# Reshaping a minibinder against a CBS domain protein

The starting design is a helical minibinder of 72 residues, set against a CBS domain-containing protein from the Terrabacteria group.

Target: MKIREIMTTELVTVPSSATVMEAARLMRDADIGDVLIQDADQLTGILTDRDIAVRAVAEGLDCASTRVGDIMTRDLFTGMPDWDVDNASDLMAEEQIRRLPIVENGQLVGIISLGDLAVDAEPVEEGVACDALGEISKPAMPRIGAVRR

Starting design: MSEEERRRRRRRLYREAFRLMLDLLEDGEDPEDALRKAIEYLVDEFGVNEFTEEDEEVLLRMIKVAKKFLNQ

Predicted starting complex, target first:
Amino acid sequence: MKIREIMTTELVTVPSSATVMEAARLMRDADIGDVLIQDADQLTGILTDRDIAVRAVAEGLDCASTRVGDIMTRDLFTGMPDWDVDNASDLMAEEQIRRLPIVENGQLVGIISLGDLAVDAEPVEEGVACDALGEISKPAMPRIGAVRR
Amino acid sequence: MSEEERRRRRRRLYREAFRLMLDLLEDGEDPEDALRKAIEYLVDEFGVNEFTEEDEEVLLRMIKVAKKFLNQ
Repeated sequence: MKIREIMTTELVTVPSSATVMEAARLMRDADIGDVLIQDADQLTGILTDRDIAVRAVAEGLDCASTRVGDIMTRDLFTGMPDWDVDNASDLMAEEQIRRLPIVENGQLVGIISLGDLAVDAEPVEEGVACDALGEISKPAMPRIGAVRR
Repeated sequence: MSEEERRRRRRRLYREAFRLMLDLLEDGEDPEDALRKAIEYLVDEFGVNEFTEEDEEVLLRMIKVAKKFLNQ
């Protein structure tokens, strides 16, 4: 399965000229811990809620006038649409990334989360997993702790 | 509720269950207990008679993804 098959193409981005307050409001409204910064259709950075606390609030900056471009992280890990989902999963685990921007030809084309891998990726093909599935599906009251093989 | 609305609700609930599972594992809860609590959440939201084999496959991907991410 390829990343392009399950990635989200409805992107939540702001330009680097957006204020820190605007970014924080997007995080609140979308229930996410980060926003991507895109300038001229190119991914230029990422800003997290921790970054706002540490780089803006702790420094006494006015979030209503401070630009995200002044405090954003510019060095990003990215994936490509043609990657296998396992490649993305491996990178995200190794680098402790919960959301991975997907770039093609220098342009941001999507984003994938750990949740997307868990919900939308192909089923696990291992016998141990099948035994756990059999136990979960059997009764009206699922019993995870009583894994059946 | 339309079939499409039902499907969107189901997918939203899956993502919520995954977030719960991941939070519990980060807090040091045993993986089997974290998975059980996520299943209980989904069963409460779907209704026990609506829990299917497809739901099981999603839950097994959840635990696999969570364990890999947390290096467990």

Every structure and outcome here is a computed prediction, untested by experiment. Residues numbered up to 72 are the binder's, and all higher numbers mentioned are the target's.

The binder rests mainly on its first and third helices, which meet the target helix running from L114 to D120. The third also reaches the target's S89 to R98 stretch and the region around L133. Each trial is made on the best design so far, called the working design, and compared with it.

## Trial 1: V to R at position 58

Problem: V58, on the third helix, rests against the target's V119. Which direction does predicted binding move with arginine here?

Solution: Sharply downward. No reliable bound arrangement emerges, so there are no contacts to explain the loss. The starting design stays.

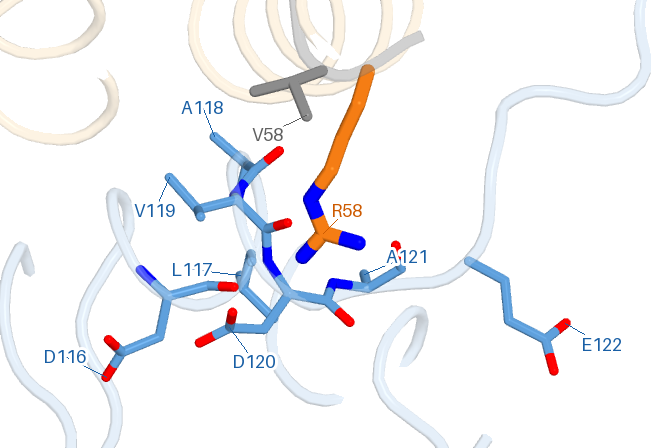
V to R at position 58 near the target's A118, V119 and D120, overlaid on the earlier pose, with the old side chain gray, the new one orange and target residues blue. These views use one predicted model apiece and draw its polar contacts as dashes; the description keeps to bonds found in a majority of the models.

## Trial 2: R to E at position 61

Problem: R61, on the third helix, hydrogen-bonds to the target backbone at A118, V119 and A121 and leans on A118, A121 and P123. Is this replacement positive, negative or null for predicted affinity?

Solution: Negative, most likely, and it is dropped. The variant cannot be placed with confidence. An acid probably suits neither the backbone carbonyls nor the nonpolar side chains here.

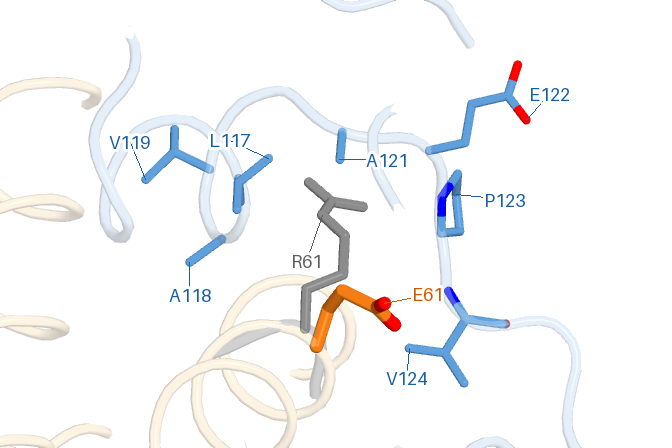
R to E at position 61, overlaid on the earlier pose beside the target's A118, A121 and P123.

## Trial 3: V to R at position 58, K to S at position 64

Problem: On the third helix, V58 touches V119, while K64 has no lasting partner. Could you tell me whether this variant is expected to lose or gain affinity?

Solution: It gains predicted affinity and becomes the working design. The binder resettles, with R58 hydrogen-bonding to the V119 backbone and M62 meeting V119. R15 loses its salt bridge to D120, E56 leaves L133, and R61 loses its bond to A118.

Since R58 fares badly alone, S64 appears to matter, but it makes no steady contact and the interface does not show why.

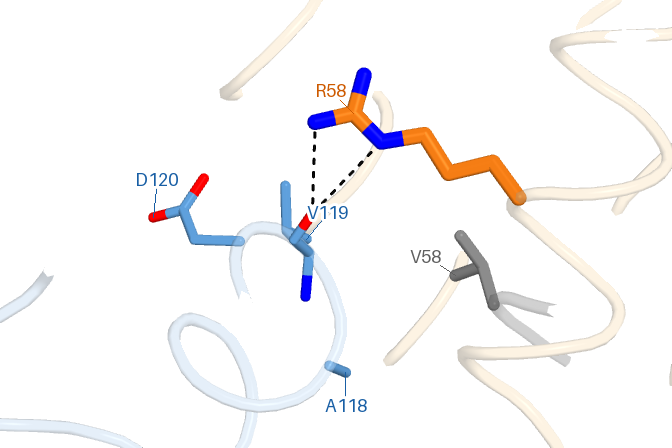
V to R at position 58, with the target's A118, V119 and D120.

## Trial 4: F to H at position 69

Problem: F69, late in the third helix, nestles among the target's M92, A93, Q96, I97, R98 and L114, with a backbone hydrogen bond to Q96. Which way does modelled binding move?

Solution: Steeply downward, with no dependable complex, so F69 stays. Histidine is smaller and more polar, probably a poor match for this largely nonpolar pocket.

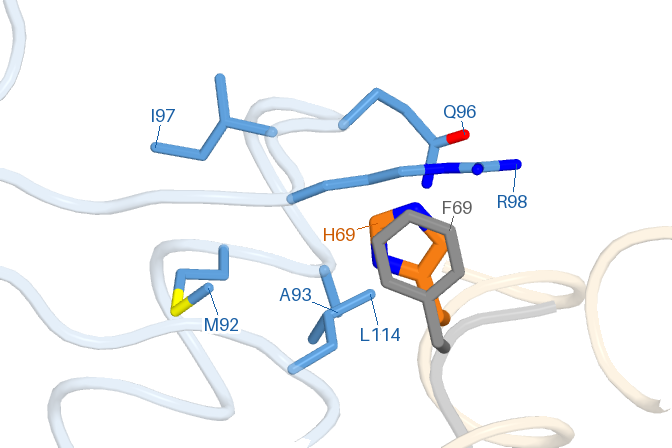
F to H at position 69, among the target's M92, A93, I97 and L114.

## Trial 5: L to Y at position 22, E to Y at position 56

Problem: L22, on the first helix, grazes R98 and L114. E56, on the third, currently holds nothing. Rate the pair as positive, negative or null for predicted affinity.

Solution: Strongly negative, most likely, and neither is kept. Y22 presses against R98 and L114, while Y56 lies against P139 and M141 and bonds to the P139 backbone. The binder moves, reaching P142 as K68 loses its packing against D90. The bulky rings may pull it from a better seat, though neither can be blamed separately.

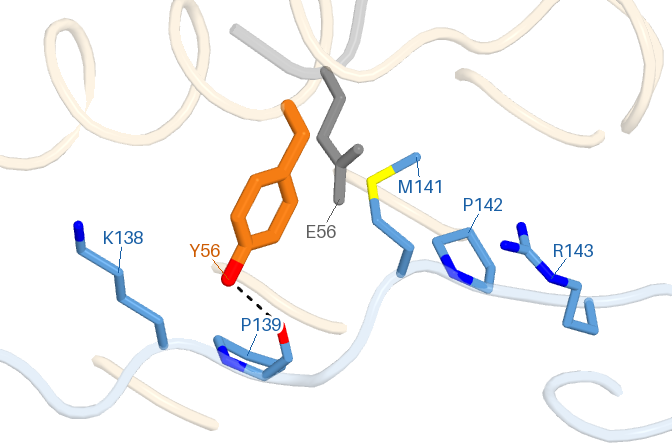
E to Y at position 56, with the target's P139, M141 and P142.

## Trial 6: E to K at position 26, K to R at position 68

Problem: E26, on the first helix, forms a salt bridge with R98. K68, on the third, lies against D90 and pairs with its charge. Does the variant lose or gain computed affinity?

Solution: It loses computed affinity and is set aside. In a shifted arrangement, R68 still pairs with D90, but K26 puts a positive charge beside R98. Repulsion is a plausible cause, although the replacements are not tested apart.

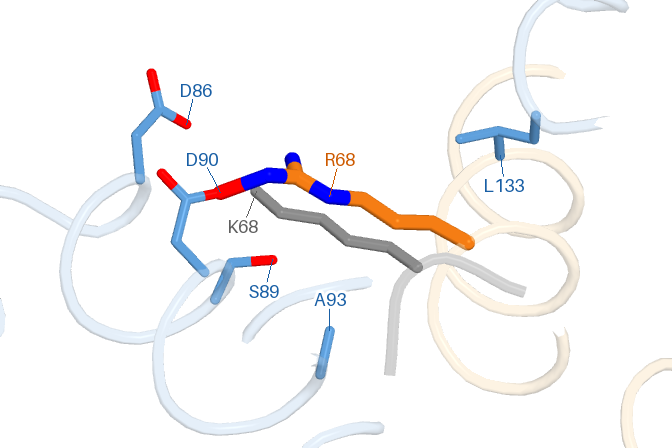
K to R at position 68, near the target's D86, S89 and D90.

## Trial 7: F to L at position 18, V to I at position 65

Problem: F18, on the first helix, covers L114, G115 and A118. V65, on the third, also meets L114 and A118. Where does predicted binding go?

Solution: Far downward, with no trustworthy placement, and both are discarded. The new side chains are still hydrophobic, so shape may be the issue: leucine lacks the flat ring, and isoleucine adds bulk. Either could be responsible.

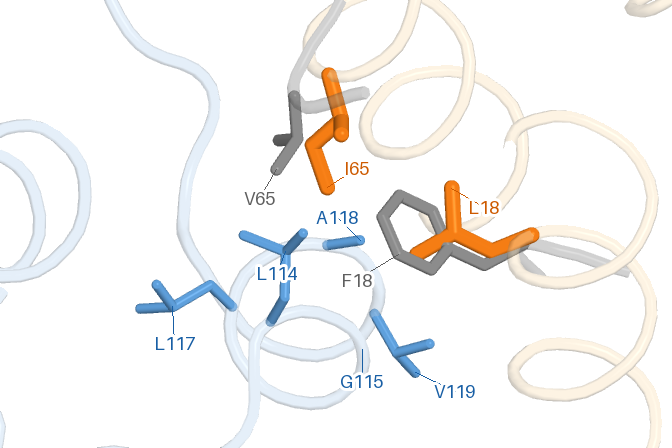
F to L at position 18 and V to I at position 65, overlaid on the earlier pose by the target's L114, G115 and A118.

## Trial 8: S to T at position 64, F to K at position 69

Problem: S64 has no regular target partner, while F69 fills the pocket between M92 and L114. Is the expected effect on affinity positive, negative or null?

Solution: Very negative, most likely, so the working design stands. No convincing complex forms. Putting a charge in the nonpolar pocket is the likelier cause, but T64 may contribute.

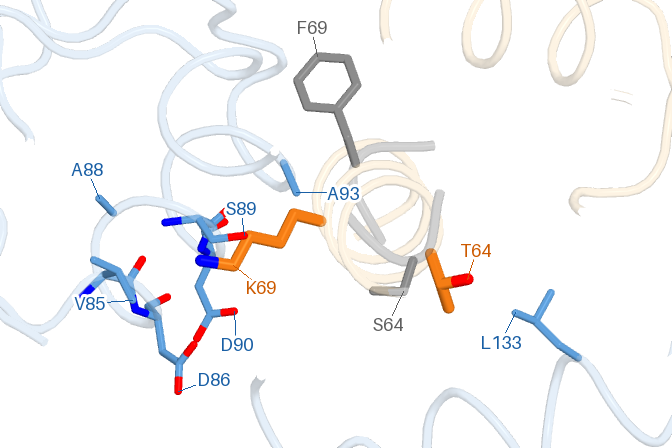
F to K at position 69 and S to T at position 64, overlaid on the earlier pose near the target's S89, D90 and A93.

## Trial 9: F to Y at position 69

Problem: F69 contacts M92, A93, L114 and the loop from Q96 to R98. Could you say whether adding a hydroxyl loses or gains predicted affinity?

Solution: It loses predicted affinity, and phenylalanine remains. Y69 keeps M92, Q96 and L114 but gives up A93, I97 and R98. As the binder adjusts, R15 regains D120 and M62 leaves V119. The pocket seems to have little room for a polar tip.

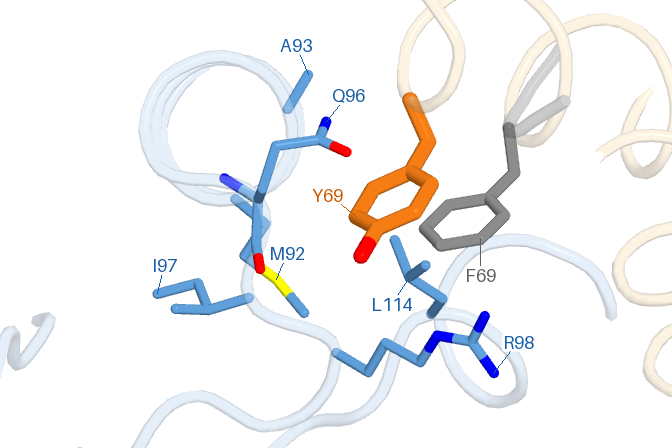
F to Y at position 69, with the target's M92, Q96 and L114.

## Trial 10: R to Y at position 15, Q to L at position 72

Problem: R15, on the first helix, now only brushes D116 and V119. Q72, at the binder's tail, has no stable contact. Which direction does modelled binding take?

Solution: Upward, and both enter the working design. Y15 lies across G115, D116 and V119 and hydrogen-bonds to D116. With the binder repositioned, R61 bonds to the A121 backbone. L72 stays unengaged, which suggests the tyrosine matters more, though this trial cannot separate them.

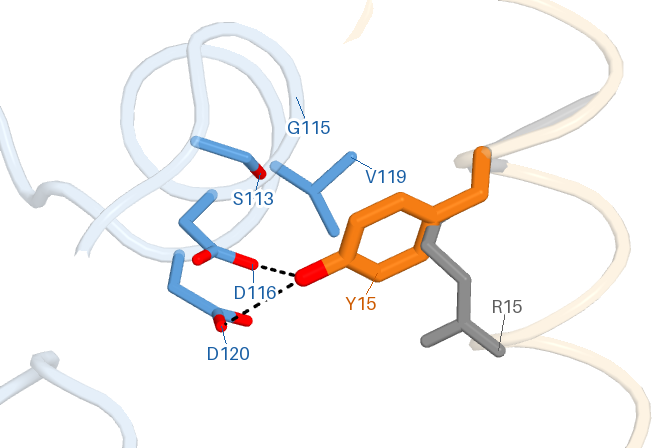
R to Y at position 15 by the target's G115, D116 and V119, with the old binder overlaid on the new pose.

## Trial 11: R to N at position 11, E to S at position 26

Problem: On the first helix, R11 forms a salt bridge with D120, and E26 with R98. Rate these replacements for predicted affinity: positive, negative or null?

Solution: Heavily negative, most likely, and neither is retained. The binder slips, N11 merely skims V119, and S26 finds no partner. The lost salt bridges probably help hold the helix in place, though their separate shares are unknown.

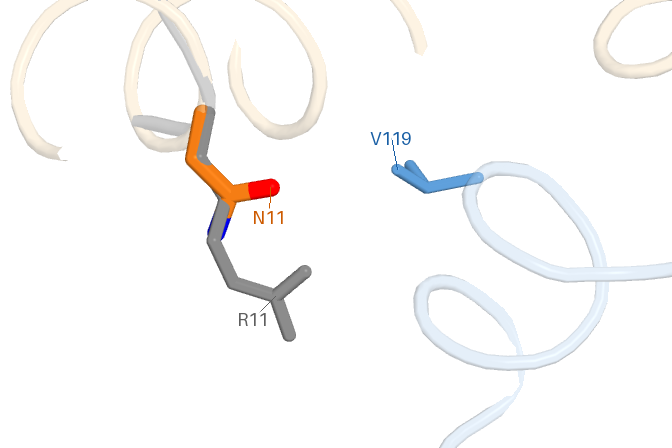
R to N at position 11 near the target's V119, with the old binder overlaid on the new pose.

## Trial 12: E to Q at position 56, F to Y at position 69

Problem: E56 now rests on L133, and F69 occupies its pocket beside M92 and L114. Is affinity expected to be lost or gained?

Solution: A large loss is expected, and the pair is rejected. The bound position becomes uncertain. Y69 was unfavorable alone, but the steeper fall could reflect Q56 or the changed working design.

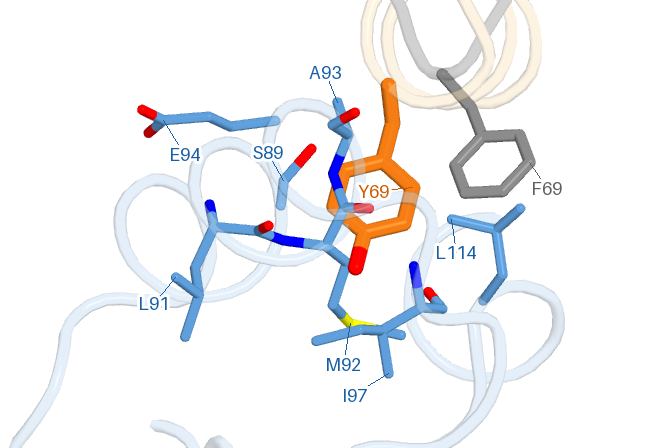
F to Y at position 69, overlaid on the earlier pose near the target's M92, A93 and L114.

## Trial 13: Y to R at position 15

Problem: Y15 covers G115, D116 and V119 and bonds to D116. Which way does predicted binding move if arginine returns while L72 stays?

Solution: Downward, so Y15 is kept. The binder shifts, and R15 forms salt bridges with D116 and D120 but does not cover G115 or V119. This isolates the benefit of tyrosine, whose broad ring apparently offers more here than charge pairing.

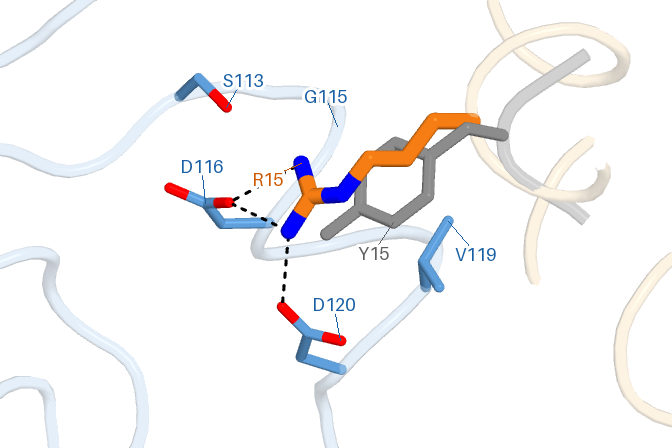
Y to R at position 15, with the target's G115, D116, V119 and D120.

## Trial 14: D to N at position 23

Problem: D23, on the first helix, makes glancing contact with A146. Is removing its charge positive, negative or null for computed affinity?

Solution: Null, most likely, and the working design is unchanged. N23 has no consistent partner, and R61 loses its bond to A121 as the binder moves. Position 23 seems peripheral.

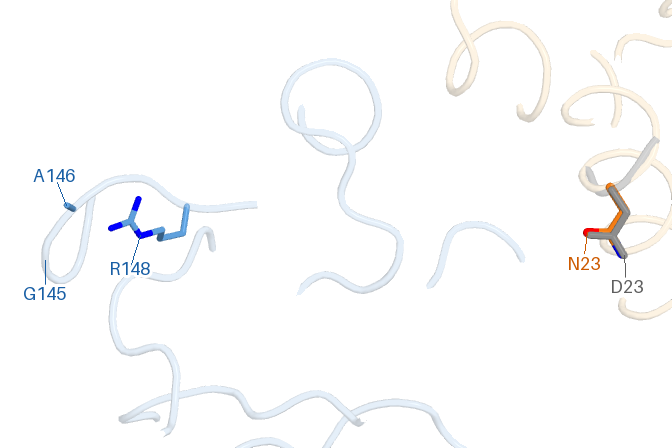
D to N at position 23, near the target's G145, A146 and R148.

## Trial 15: D to A at position 23, E to L at position 56

Problem: D23 skims A146, and E56 lies against L133. Could you tell me whether this variant loses or gains predicted affinity?

Solution: Neither, by this prediction, and it is not adopted. A23 is unengaged, while L56 still meets L133. Other contacts reshuffle: R58 reaches P123, V65 trades L114 for L117, and R61 leans on A118 but loses its bond to A121. Neither acid appears essential.

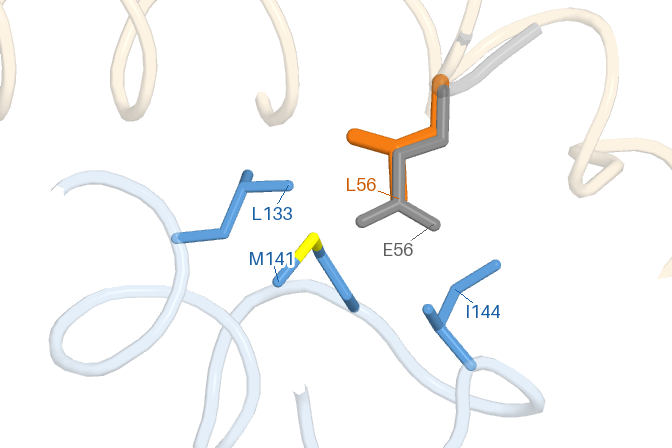
E to L at position 56 by the target's L133, M141 and I144, with the old binder overlaid on the new pose.

## Trial 16: R to F at position 61

Problem: R61 hydrogen-bonds to the A121 backbone and touches P123. Which direction does modelled binding move with phenylalanine?

Solution: Upward, and F61 joins the working design. Its ring settles against A118, A121 and P123. In the adjusted complex, R58 adds backbone hydrogen bonds to A118 and A121. The ring probably suits these small nonpolar residues while leaving their carbonyls to R58.

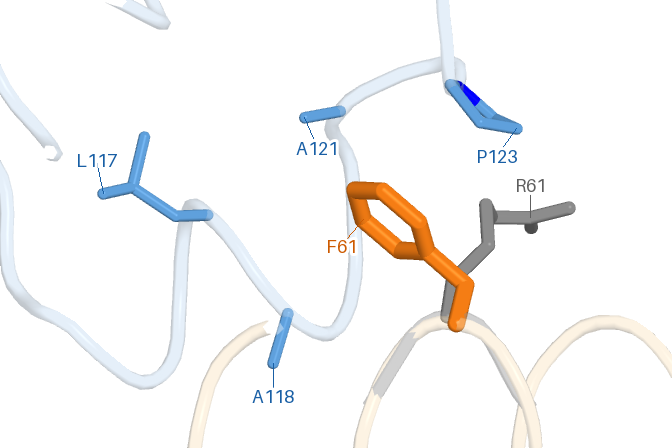
R to F at position 61 by the target's A118, A121 and P123, with the old binder overlaid on the new pose.

## What this target wants from a binder

The best design overall comes from trial 16. It carries Y15, R58, F61, S64 and L72, has a confidently modelled interface, and is predicted to bind far better than the start.

Final design: MSEEERRRRRRRLYYEAFRLMLDLLEDGEDPEDALRKAIEYLVDEFGVNEFTEEDEERLLFMISVAKKFLNL

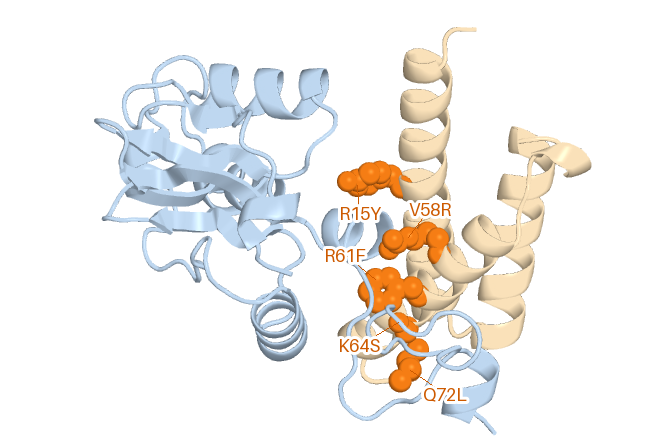
The whole final complex, with the target pale blue, the binder pale orange and side chains that differ from the start as orange spheres.

The predictions favor close aromatic and hydrophobic cover of the target from L114 to P123, supplied by the binder's Y14, Y15, F18, L22, F61, M62 and V65. Tyrosine outperforms arginine at 15, and phenylalanine outperforms it at 61. The pocket around M92 and I97 prefers F69 to every alternative tried.

Around this core, the favored designs keep R11 opposite D120, E26 opposite R98 and K68 opposite D90. R58 bonds to the target backbone, but its predicted benefit appears only alongside S64. Position 23 looks tolerant, and 56 may accept leucine.

The predictions argue against polar or charged side chains at 69 and an acid at 61. Paired trials also caution against a positive charge at 26, removing the first helix's salt bridges, reshaping 18 and 65 together, and placing tyrosines at both 22 and 56. Extra contacts alone do not ensure better predicted binding.